What a small bacterial protein asks of an antibody: a walk through one design run

The target is a PqqD family protein from Bacteria; the sequence below may be a single domain of it. PqqD proteins are best known for their part in making the bacterial cofactor PQQ. The binder is an antibody Fv, a heavy and a light variable domain. Residues are numbered sequentially along each chain shown, not by an antibody scheme.

Target sequence: MKRKESFLLQQVGDENLLVPIGAQVMDTNGIITLNASAVLIWEQLVEEKTEAELAAGLVERFDVGHDRAVADVRTFIGELRENGLLA
Starting design, heavy then light: VH: EVQLQQSGAELVKPGASVKLSCTASGFSIKHSDMHWVKQRPEQGLEWIGRINPDNGNIKYDPKFQGKATITADTSSNSAYLQLSSLTSEDTAVYYCSRESFIPFRLYWGQGTLVTVSA VL: DIQMTQSPSSLSASLGGKVTITCKASQDVSFKLAWYQHKPGKGPRLLIHYASNLRPGIPSRFSGSGSGRDYSFSISNLEPEDIATYYCLQQRDLPTFGGGTKLEIK

Backbone model:
Amino acid sequence: MKRKESFLLQQVGDENLLVPIGAQVMDTNGIITLNASAVLIWEQLVEEKTEAELAAGLVERFDVGHDRAVADVRTFIGELRENGLLA
Amino acid sequence: EVQLQQSGAELVKPGASVKLSCTASGFSIKHSDMHWVKQRPEQGLEWIGRINPDNGNIKYDPKFQGKATITADTSSNSAYLQLSSLTSEDTAVYYCSRESFIPFRLYWGQGTLVTVSA
Amino acid sequence: DIQMTQSPSSLSASLGGKVTITCKASQDVSFKLAWYQHKPGKGPRLLIHYASNLRPGIPSRFSGSGSGRDYSFSISNLEPEDIATYYCLQQRDLPTFGGGTKLEIK
């Protein structure tokens, strides 16, 4: 799994915004924001990652069990896919 | 699959307190705010407050200050709403919801009916 | 606090028709507005977030638009399952709901 390169992550105040660039501007409807957990995963997806690799970051940051972190990653990745944010 | 399972209906007397629970499955509540919402018959929806379970930060609508107490227990993956000094105006369905990873979206539990009756 | 004025409070329309519901905020909510469908016995269902972004899996006959203080929600090609109460919710500040719109289909 890997994020689309057509979005830039920018912090504006307390919000983390995904700003579309290039051709993506024409395909994006509305502003997309990410919460803190989403930013953590988004920044790892600059490179190709597996669910297990992403889950390790959640285990470390949030002190959750591995199986729970894998489930959390699946939920998050599902939201990214549904919103067209994955390559 | 992410689900929010709320505790069962409550029948309580005026002046008492009640504590409602909301347990998440398929999702760790540490990742986003948990919200509580009140719906009285024919009154629409009223936001009560929210908690960030990771850092414990809580916000309430001023109307619910002193009425509602929101807590979370990350070890049981649950959020709680305690209502105190119950009156007939507290008779309502109470919803919990989680905020998504992409904010400004709420995903809701099934609701808990609280009936306050003498 | 930001107050949301939702209009109308009730609607009656024919199958296959179109309805439009509005929410006006007391101050700018900067697109941080969502539309929810609520049926008895169930939790509210997210339809549209950030004013106009259709939740994946929701039919395209649902739409939202607006900016600043003025927001609209429309359902075209009405179907029987659209009988529900609809709410806007702003999250620019402490979340507040519109008063709701009860939709009947005759």

The site combines a strand (Ile31 to Leu34) with its flanking loop residues, a second loop around Phe62, and helix faces that include Ser37, Asp72, Phe76, Glu79 and Glu82. It is a mixed surface, with greasy patches bordered by acids. In the starting model, the heavy chain's first loop (around residues 26 to 32) reaches Phe62 and Asp72, and its third loop (around 98 to 107) lies along the strand. The light chain covers Glu15 and the loop at Asn29 and Gly30.

Every structure here is a computed model, and every verdict on binding is a prediction drawn from how that model's interface scores; nothing was measured. Each variant is compared with the parent, meaning the best design so far.

Q: What is the expected binding outcome of light Lys32 to Asn?

A: Probably diminished binding, so the parent stays as it was. Lys32, in the light chain's first loop, forms a salt bridge with target Glu15. With Asn there, the model no longer places the residue reliably. The likely reason is charge: Asn is neutral and cannot pair with an acid as Lys does.

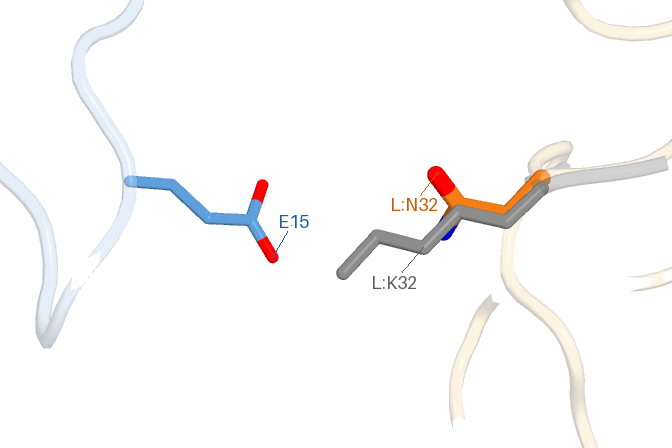
Light Lys32 to Asn beside target Glu15, laid onto the earlier design's pose, with the old side chain gray, the new one orange and the target blue. The close-ups each come from a single predicted structure, whose polar contacts are dashed; the text follows the consensus of the predictions, so the two can differ.

Q: Does heavy Lys30 to Ile damage binding to the target?

A: It doesn't; predicted binding improves by a large margin, and Ile30 is carried forward. Lys30, in the first heavy loop, packs against target Phe62 and hydrogen-bonds to its backbone. Ile30 gives up that bond but keeps the packing. A greasy side chain probably suits an aromatic neighbor better than a charged one. Elsewhere, heavy Ile102 loses its packing on target Asn83.

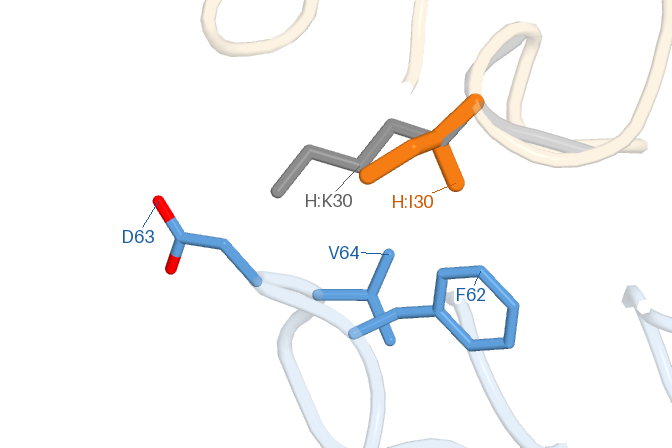
Heavy Lys30 to Ile, with target Phe62, Asp63 and Val64.

Q: Does the variant with heavy Ile30 to Pro, heavy Asp54 to Pro and light Pro56 to Ser gain or lose affinity for the target?

A: It is predicted to lose affinity, and heavily; the parent is kept. There, Ile30 packs on target Phe62, Asp54 packs on Phe62 and pairs with Arg61, and light Pro56 rests on Glu82. None of the three replacements is placed with confidence. Proline's rigidity may disturb the two heavy loops, but the mutations came together and can't be judged apart.

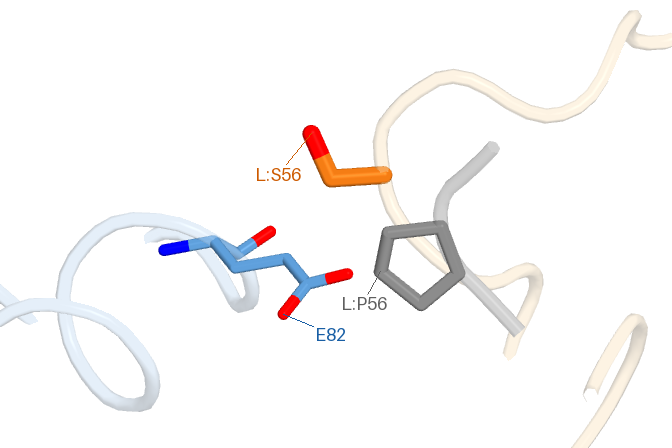
Light Pro56 to Ser, near target Glu82.

Q: What is the expected binding outcome of heavy Ser28 to Tyr, heavy Ser32 to Gln and light Pro56 to Asn?

A: Probably much diminished binding, and the parent stands. Ser28 bonds to target Asp72 through both backbone and side chain, Ser32 only grazes Asn35, and light Pro56 packs on Glu82. The model gives no trustworthy placement for any of the new residues. Tyr is far larger than Ser, so crowding at position 28 is one possible cause.

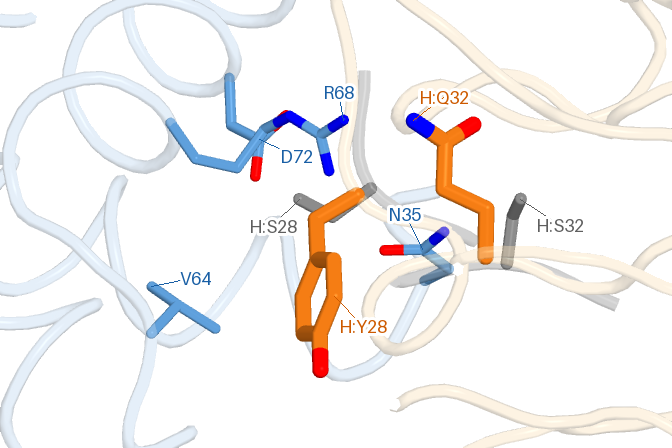
Heavy Ser28 to Tyr and Ser32 to Gln, with target Asn35, Val64, Arg68 and Asp72.

Q: Do heavy Ser28 to Arg, heavy Arg105 to Tyr and light Ser52 to Asp, made together, damage binding?

A: They do; predicted binding suffers badly, and none is kept. Ser28 again gives up its place against target Asp72, while heavy Arg105 and light Ser52 had only slight contacts, with Asn83 and Asn29. The new residues can't be located reliably. A positive Arg might be expected to suit Asp72, so charge alone doesn't explain the result.

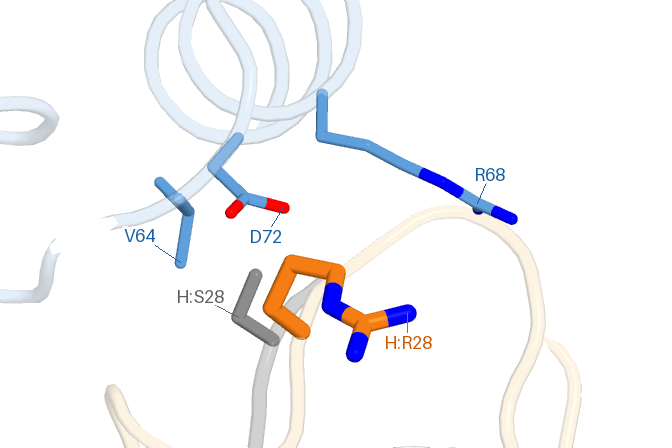
Heavy Ser28 to Arg, with target Val64, Arg68 and Asp72.

Q: Does the variant with heavy Gly26 to Ser, heavy Phe101 to Trp and heavy Ile102 to Pro gain or lose affinity?

A: It is predicted to lose affinity, so the parent remains. Trp101 packs more widely than Phe101, reaching target Ile32, Leu34 and Leu80, and its side chain bonds to the backbone of Thr33. But the backbone pairing of residue 101 with Asn35 goes, as does Gly26's backbone bond to Thr75. Pro102 packs on Ile32 and Glu79, while heavy Pro103 drops its strand contacts. The whole pose shifts, perhaps because Trp is bulkier than Phe.

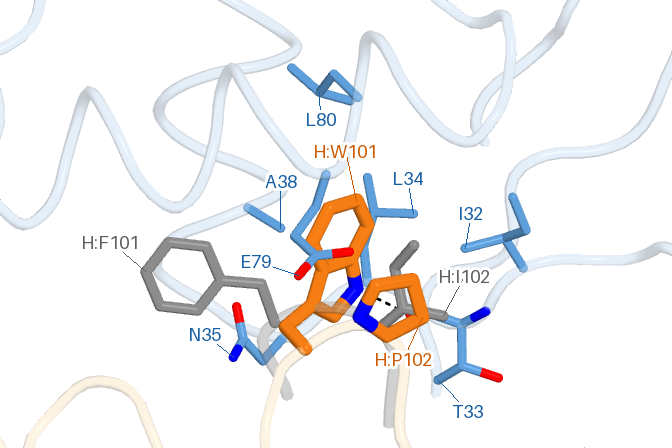
Heavy Phe101 to Trp and Ile102 to Pro, with target Ile32, Thr33, Leu34, Asn35, Ala38, Glu79 and Leu80.

Q: What is the expected binding outcome of heavy Ser28 to Asp, heavy His31 to Asn and heavy Arg105 to Leu?

A: Probably much diminished binding, and the parent is unchanged. Asp28 swaps its bonds to target Asp72 for a salt bridge with Arg68. Asn31 still hydrogen-bonds to Ser37 and Asp72 but loses the packing His31 had on Leu58 and Phe62, plausibly because it is smaller and not aromatic. Leu105 finds no lasting contact. The three effects can't be separated.

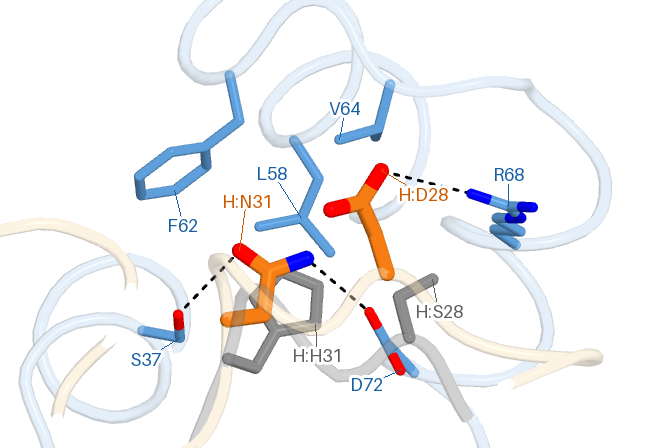
Heavy His31 to Asn and Ser28 to Asp, with target Ser37, Leu58, Phe62, Val64, Arg68 and Asp72.

Q: Do heavy Phe27 to Met, light Arg55 to Lys and light Pro56 to Gly damage binding to the target?

A: They don't; predicted binding improves, and all three join the parent. Met27 packs on target Thr75, which Phe27 only grazed. Light Lys55 forms a salt bridge with Glu82, where Arg55 had no stable contact, and Gly56 trades packing on Glu82 for a backbone hydrogen bond. Opposite charges meeting at Glu82 may help, though credit can't be divided among the three.

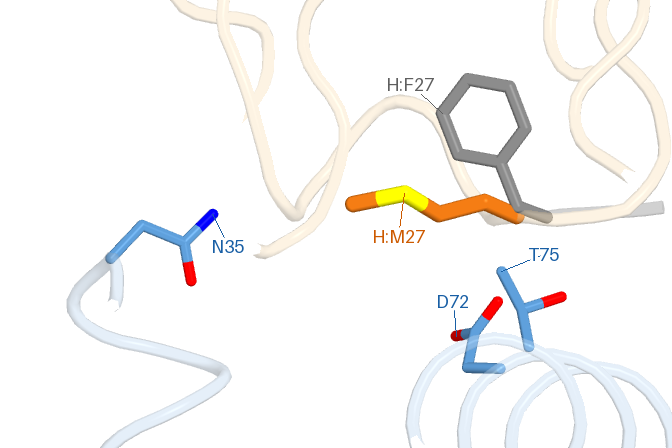
Heavy Phe27 to Met, with target Asn35, Asp72 and Thr75.

Q: Does the variant with heavy Ser28 to Thr, heavy Ser100 to Gly and heavy Ile102 to Val gain or lose affinity?

A: It is predicted to lose affinity; the parent holds. Thr28 adds a side-chain bond to target Asp72, and Val102 packs on Ile32 with a backbone bond to Glu79. Against that, Gly100 lacks Ser100's hydrogen bond to Glu79, and light Tyr50 loses its bond to Glu15. With gains and losses this mixed, the contacts don't settle the cause.

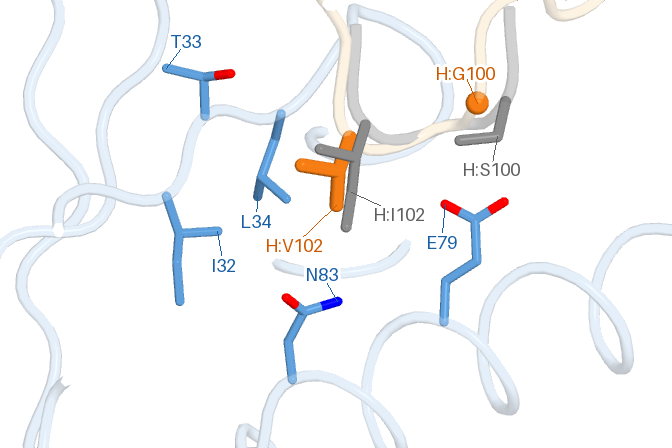
Heavy Ile102 to Val and Ser100 to Gly, with target Ile32, Thr33, Leu34, Glu79 and Asn83.

Q: What is the expected binding outcome of heavy Ser28 to Thr, heavy Phe101 to Tyr and heavy Arg105 to Phe?

A: Probably diminished binding, and no mutation is adopted. Tyr101 keeps the backbone pairing with target Asn35 and the packing on Ala38 and Phe76, but leaves Asp72 and Thr75. Phe105 loses Arg105's salt bridge with Glu82, while Thr28 holds on to Asp72. The added polar group on Tyr101 may sit less well in a largely greasy patch, though the other changes blur that reading.

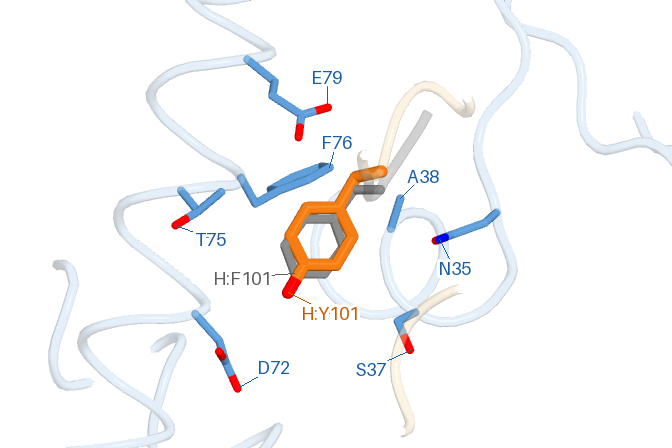
Heavy Phe101 to Tyr, with target Asn35, Ser37, Ala38, Asp72, Thr75, Phe76 and Glu79.

Q: Do heavy His31 to Phe, light Asn53 to Phe and light Lys55 to Arg damage binding?

A: They do; predicted binding suffers, and the parent carries on. Phe31 keeps the packing on target Leu58 and Phe62 but loses the side-chain bonds to Ser37 and Asp72, since its ring has no polar group to make them. Light Phe53 packs on Asn29, Gly30 and Ile32 but drops Asn53's bond to the Ile31 backbone. Light Arg55 only brushes Glu82. Any of the three could contribute.

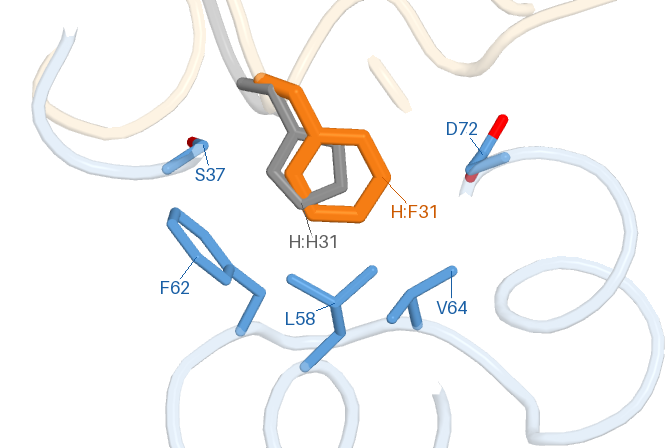
Heavy His31 to Phe, with target Ser37, Leu58, Phe62, Val64 and Asp72.

Q: Does the variant with heavy Ile30 to Leu, heavy Ser100 to Ile and light Asn53 to Ser gain or lose affinity?

A: It is predicted to lose a great deal of affinity, and the parent stays. There, Ile30 packs on target Phe62 and Asp63, Ser100 bonds to Glu79, and light Asn53 holds Gly30 and the Ile31 backbone. The model settles on no dependable position for the replacements. Leu is about as greasy as Ile, so greasiness at position 30 doesn't explain the drop, and the contacts don't show which mutation matters.

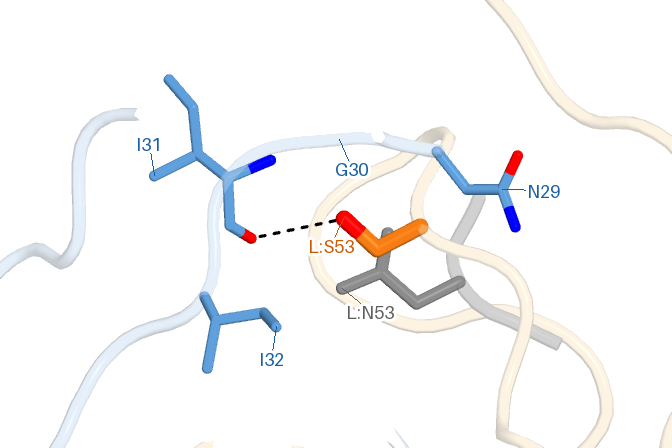
Light Asn53 to Ser, with target Asn29, Gly30, Ile31 and Ile32.

Q: What is the expected binding outcome of heavy Ser100 to Gly, heavy Pro103 to Ala and light Asn53 to Thr?

A: Probably improved binding, and all three are carried forward. Ala103 now pairs backbone to backbone with target Thr33, which Pro103 only packed against; proline's backbone is poorer at hydrogen bonding, so this fits. Gly100 exchanges a side-chain bond to Glu79 for a backbone bond to Asn35. Light Thr53 keeps Asn53's contacts with Gly30 and Ile31. The salt bridges to Glu82 from heavy Arg105 and light Lys55 disappear, yet the prediction still rises.

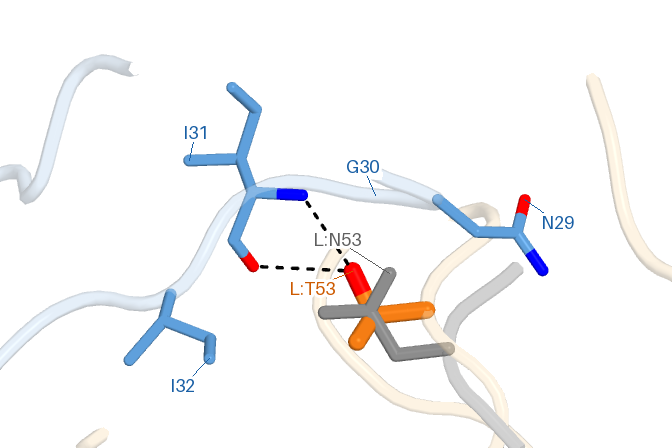
Light Asn53 to Thr, with target Asn29, Gly30, Ile31 and Ile32.

Q: Do heavy Ile30 to Met, heavy Phe101 to Arg and heavy Tyr107 to Phe damage binding to the target?

A: They do; predicted binding falls sharply, and the parent is retained. Phe101 packs on target Ala38, Thr75 and Phe76, Ile30 covers Phe62, and Tyr107 bonds to Glu79. All three replacements end up without a reliable position. A charged Arg is probably a poor stand-in for Phe in that greasy patch, but the other two mutations may share the blame.

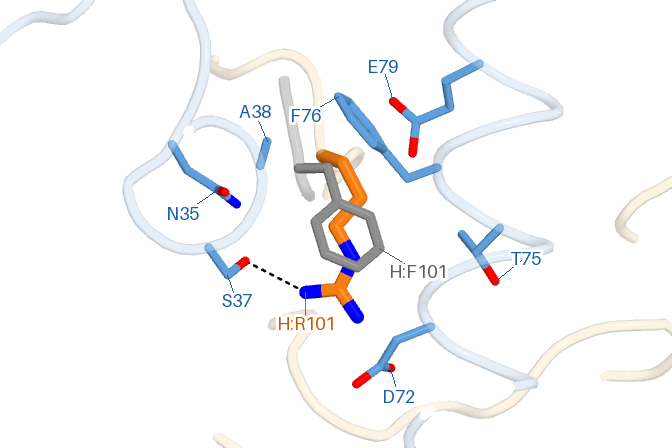
Heavy Phe101 to Arg, with target Asn35, Ser37, Ala38, Asp72, Thr75, Phe76 and Glu79.

Q: Does the variant with heavy Gly26 to Asn, heavy Met27 to Ile and heavy Ser28 to Ala gain or lose affinity?

A: It is predicted to lose affinity, so nothing changes in the parent. Asn26 keeps the backbone bond to target Thr75, and Ile27 packs on Asp72 and Thr75. Ala28 keeps its backbone bond to Asp72 but not the side-chain one. Heavy Ile30 also lets go of Asp63, while heavy Phe101 gains contacts with Glu79. The contacts leave the cause open.

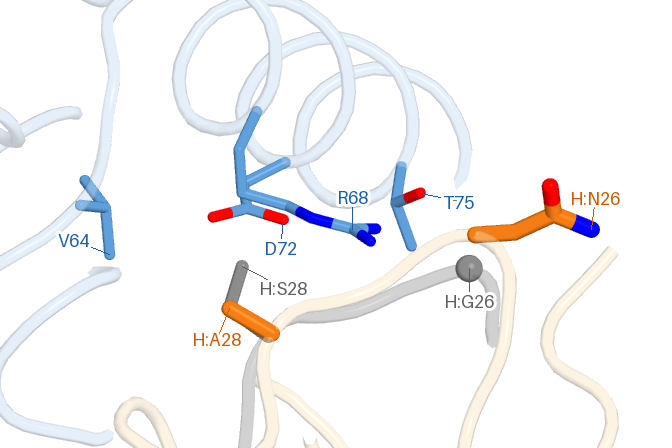
Heavy Ser28 to Ala and Gly26 to Asn, with target Val64, Arg68, Asp72 and Thr75.

Q: What is the expected binding outcome of heavy Ser28 to Asn, heavy Gly100 to Lys and light Gly56 to Gln?

A: Probably diminished binding, and the parent is left alone. Asn28 keeps only the backbone bond to target Asp72. Lys100 holds its backbone bond to Asn35 and packs on Glu79, and light Gln56 packs on Glu82. Meanwhile heavy Ala103 loses one backbone bond to Thr33, and heavy Tyr107 loses Glu79. Lys beside an acid looks favorable on charge, so the drop isn't explained there.

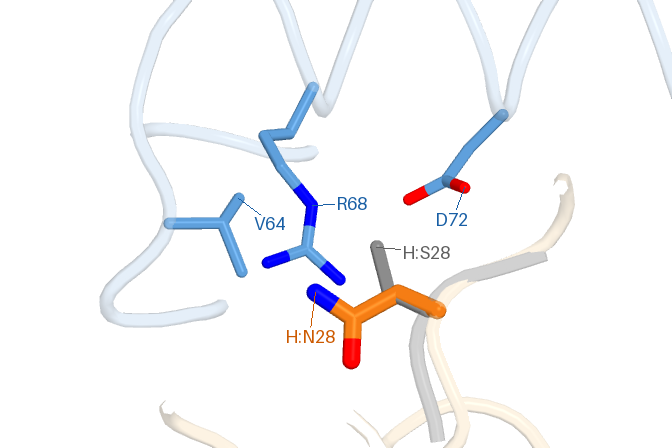
Heavy Ser28 to Asn, with target Val64, Arg68 and Asp72.

Q: Does heavy Ile102 to Val, made alone, damage binding?

A: It does; predicted binding suffers, and Ile102 stays. Both side chains pack on target Ile32, and Val102 even adds a backbone bond to Glu79, so the listed contacts don't account for the loss. Val is slightly smaller than Ile, which may leave the greasy contact less well filled.

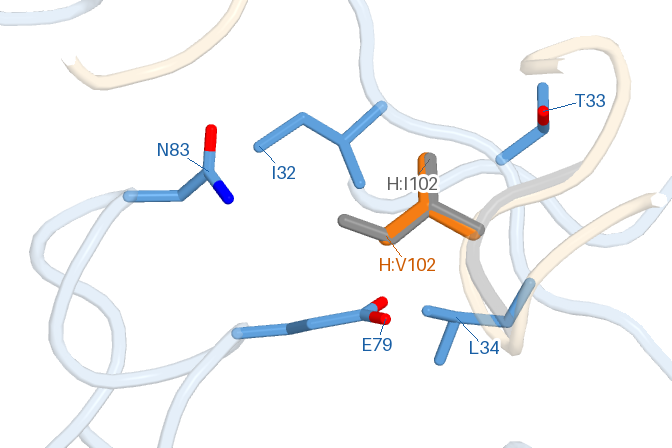
Heavy Ile102 to Val, with target Ile32, Thr33, Leu34, Glu79 and Asn83.

Q: Does the variant with heavy Ala103 to Thr, heavy Phe104 to Tyr and heavy Tyr107 to Val gain or lose affinity?

A: It is predicted to gain affinity, and all three mutations enter the parent. Thr103 keeps the backbone pairing with target Thr33 and adds side-chain hydrogen bonds to it, which Ala cannot make. Tyr104 still packs on Glu15 and now reaches Thr33 too. Val107 loses Tyr107's bond to Glu79, and heavy Ser28 loses its side-chain bond to Asp72. The gains along the strand may outweigh these losses, though the mutations weren't tested singly.

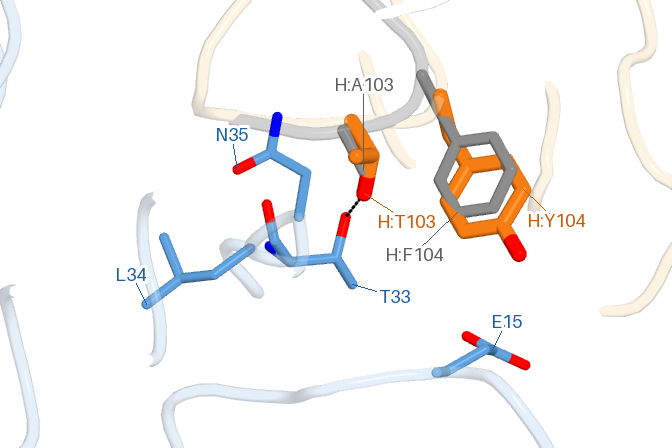
Heavy Ala103 to Thr and Phe104 to Tyr, with target Glu15, Thr33, Leu34 and Asn35.

That last variant is the best design overall, predicted to bind far better than the start. It carries heavy Met27, Ile30, Gly100, Thr103, Tyr104 and Val107, and light Thr53, Lys55 and Gly56.

Final design, heavy then light: VH: EVQLQQSGAELVKPGASVKLSCTASGMSIIHSDMHWVKQRPEQGLEWIGRINPDNGNIKYDPKFQGKATITADTSSNSAYLQLSSLTSEDTAVYYCSREGFITYRLVWGQGTLVTVSA VL: DIQMTQSPSSLSASLGGKVTITCKASQDVSFKLAWYQHKPGKGPRLLIHYASTLKGGIPSRFSGSGSGRDYSFSISNLEPEDIATYYCLQQRDLPTFGGGTKLEIK

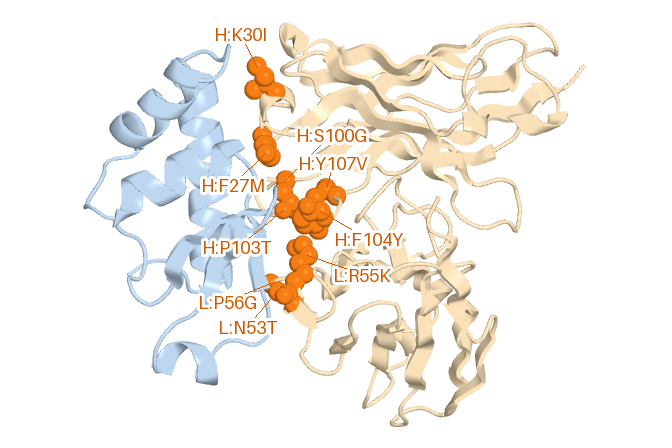
The whole final complex, target pale blue and binder pale orange, with the side chains that differ from the start as orange spheres.

What does this target want from a binder? The predictions favor a greasy residue at heavy 30, over Phe62. Ile beat Lys there in a single change, while Pro, Leu and Met appeared only in losing groups. Ile is also favored at heavy 102, against Ile32, where Val alone did worse. At light 32, the predictions favor a positive Lys facing Glu15, since neutral Asn alone did worse.

Other lessons are less certain because mutations traveled together. Heavy 31 seems to want a side chain that both packs and hydrogen-bonds, as His does between Phe62, Ser37 and Asp72; Asn and Phe each kept only part of that. Heavy 101 seems to want Phe in the patch by Ala38 and Phe76, with Trp, Tyr and Arg all in losing groups. Heavy 28 seems best left as Ser beside Asp72, as no group that replaced it did better.

Along the strand, a residue at heavy 103 that can pair with Thr33 through its backbone looks useful, and Thr adds side-chain bonds. Tyr at heavy 104 reaches both Glu15 and Thr33. Light 53 appears to suit a small polar residue such as Thr, though Ser there fell in a losing group. Gly at heavy 100 appeared in both a losing and a winning group, so its own value is unclear.

What to avoid, on these predictions, is a charge over Phe62 and the loss of the positive charge facing Glu15. Proline in the heavy loops and bulky or charged replacements at heavy 28 are also best treated with caution. Salt bridges to Glu82 look optional, since the design improved even as they vanished.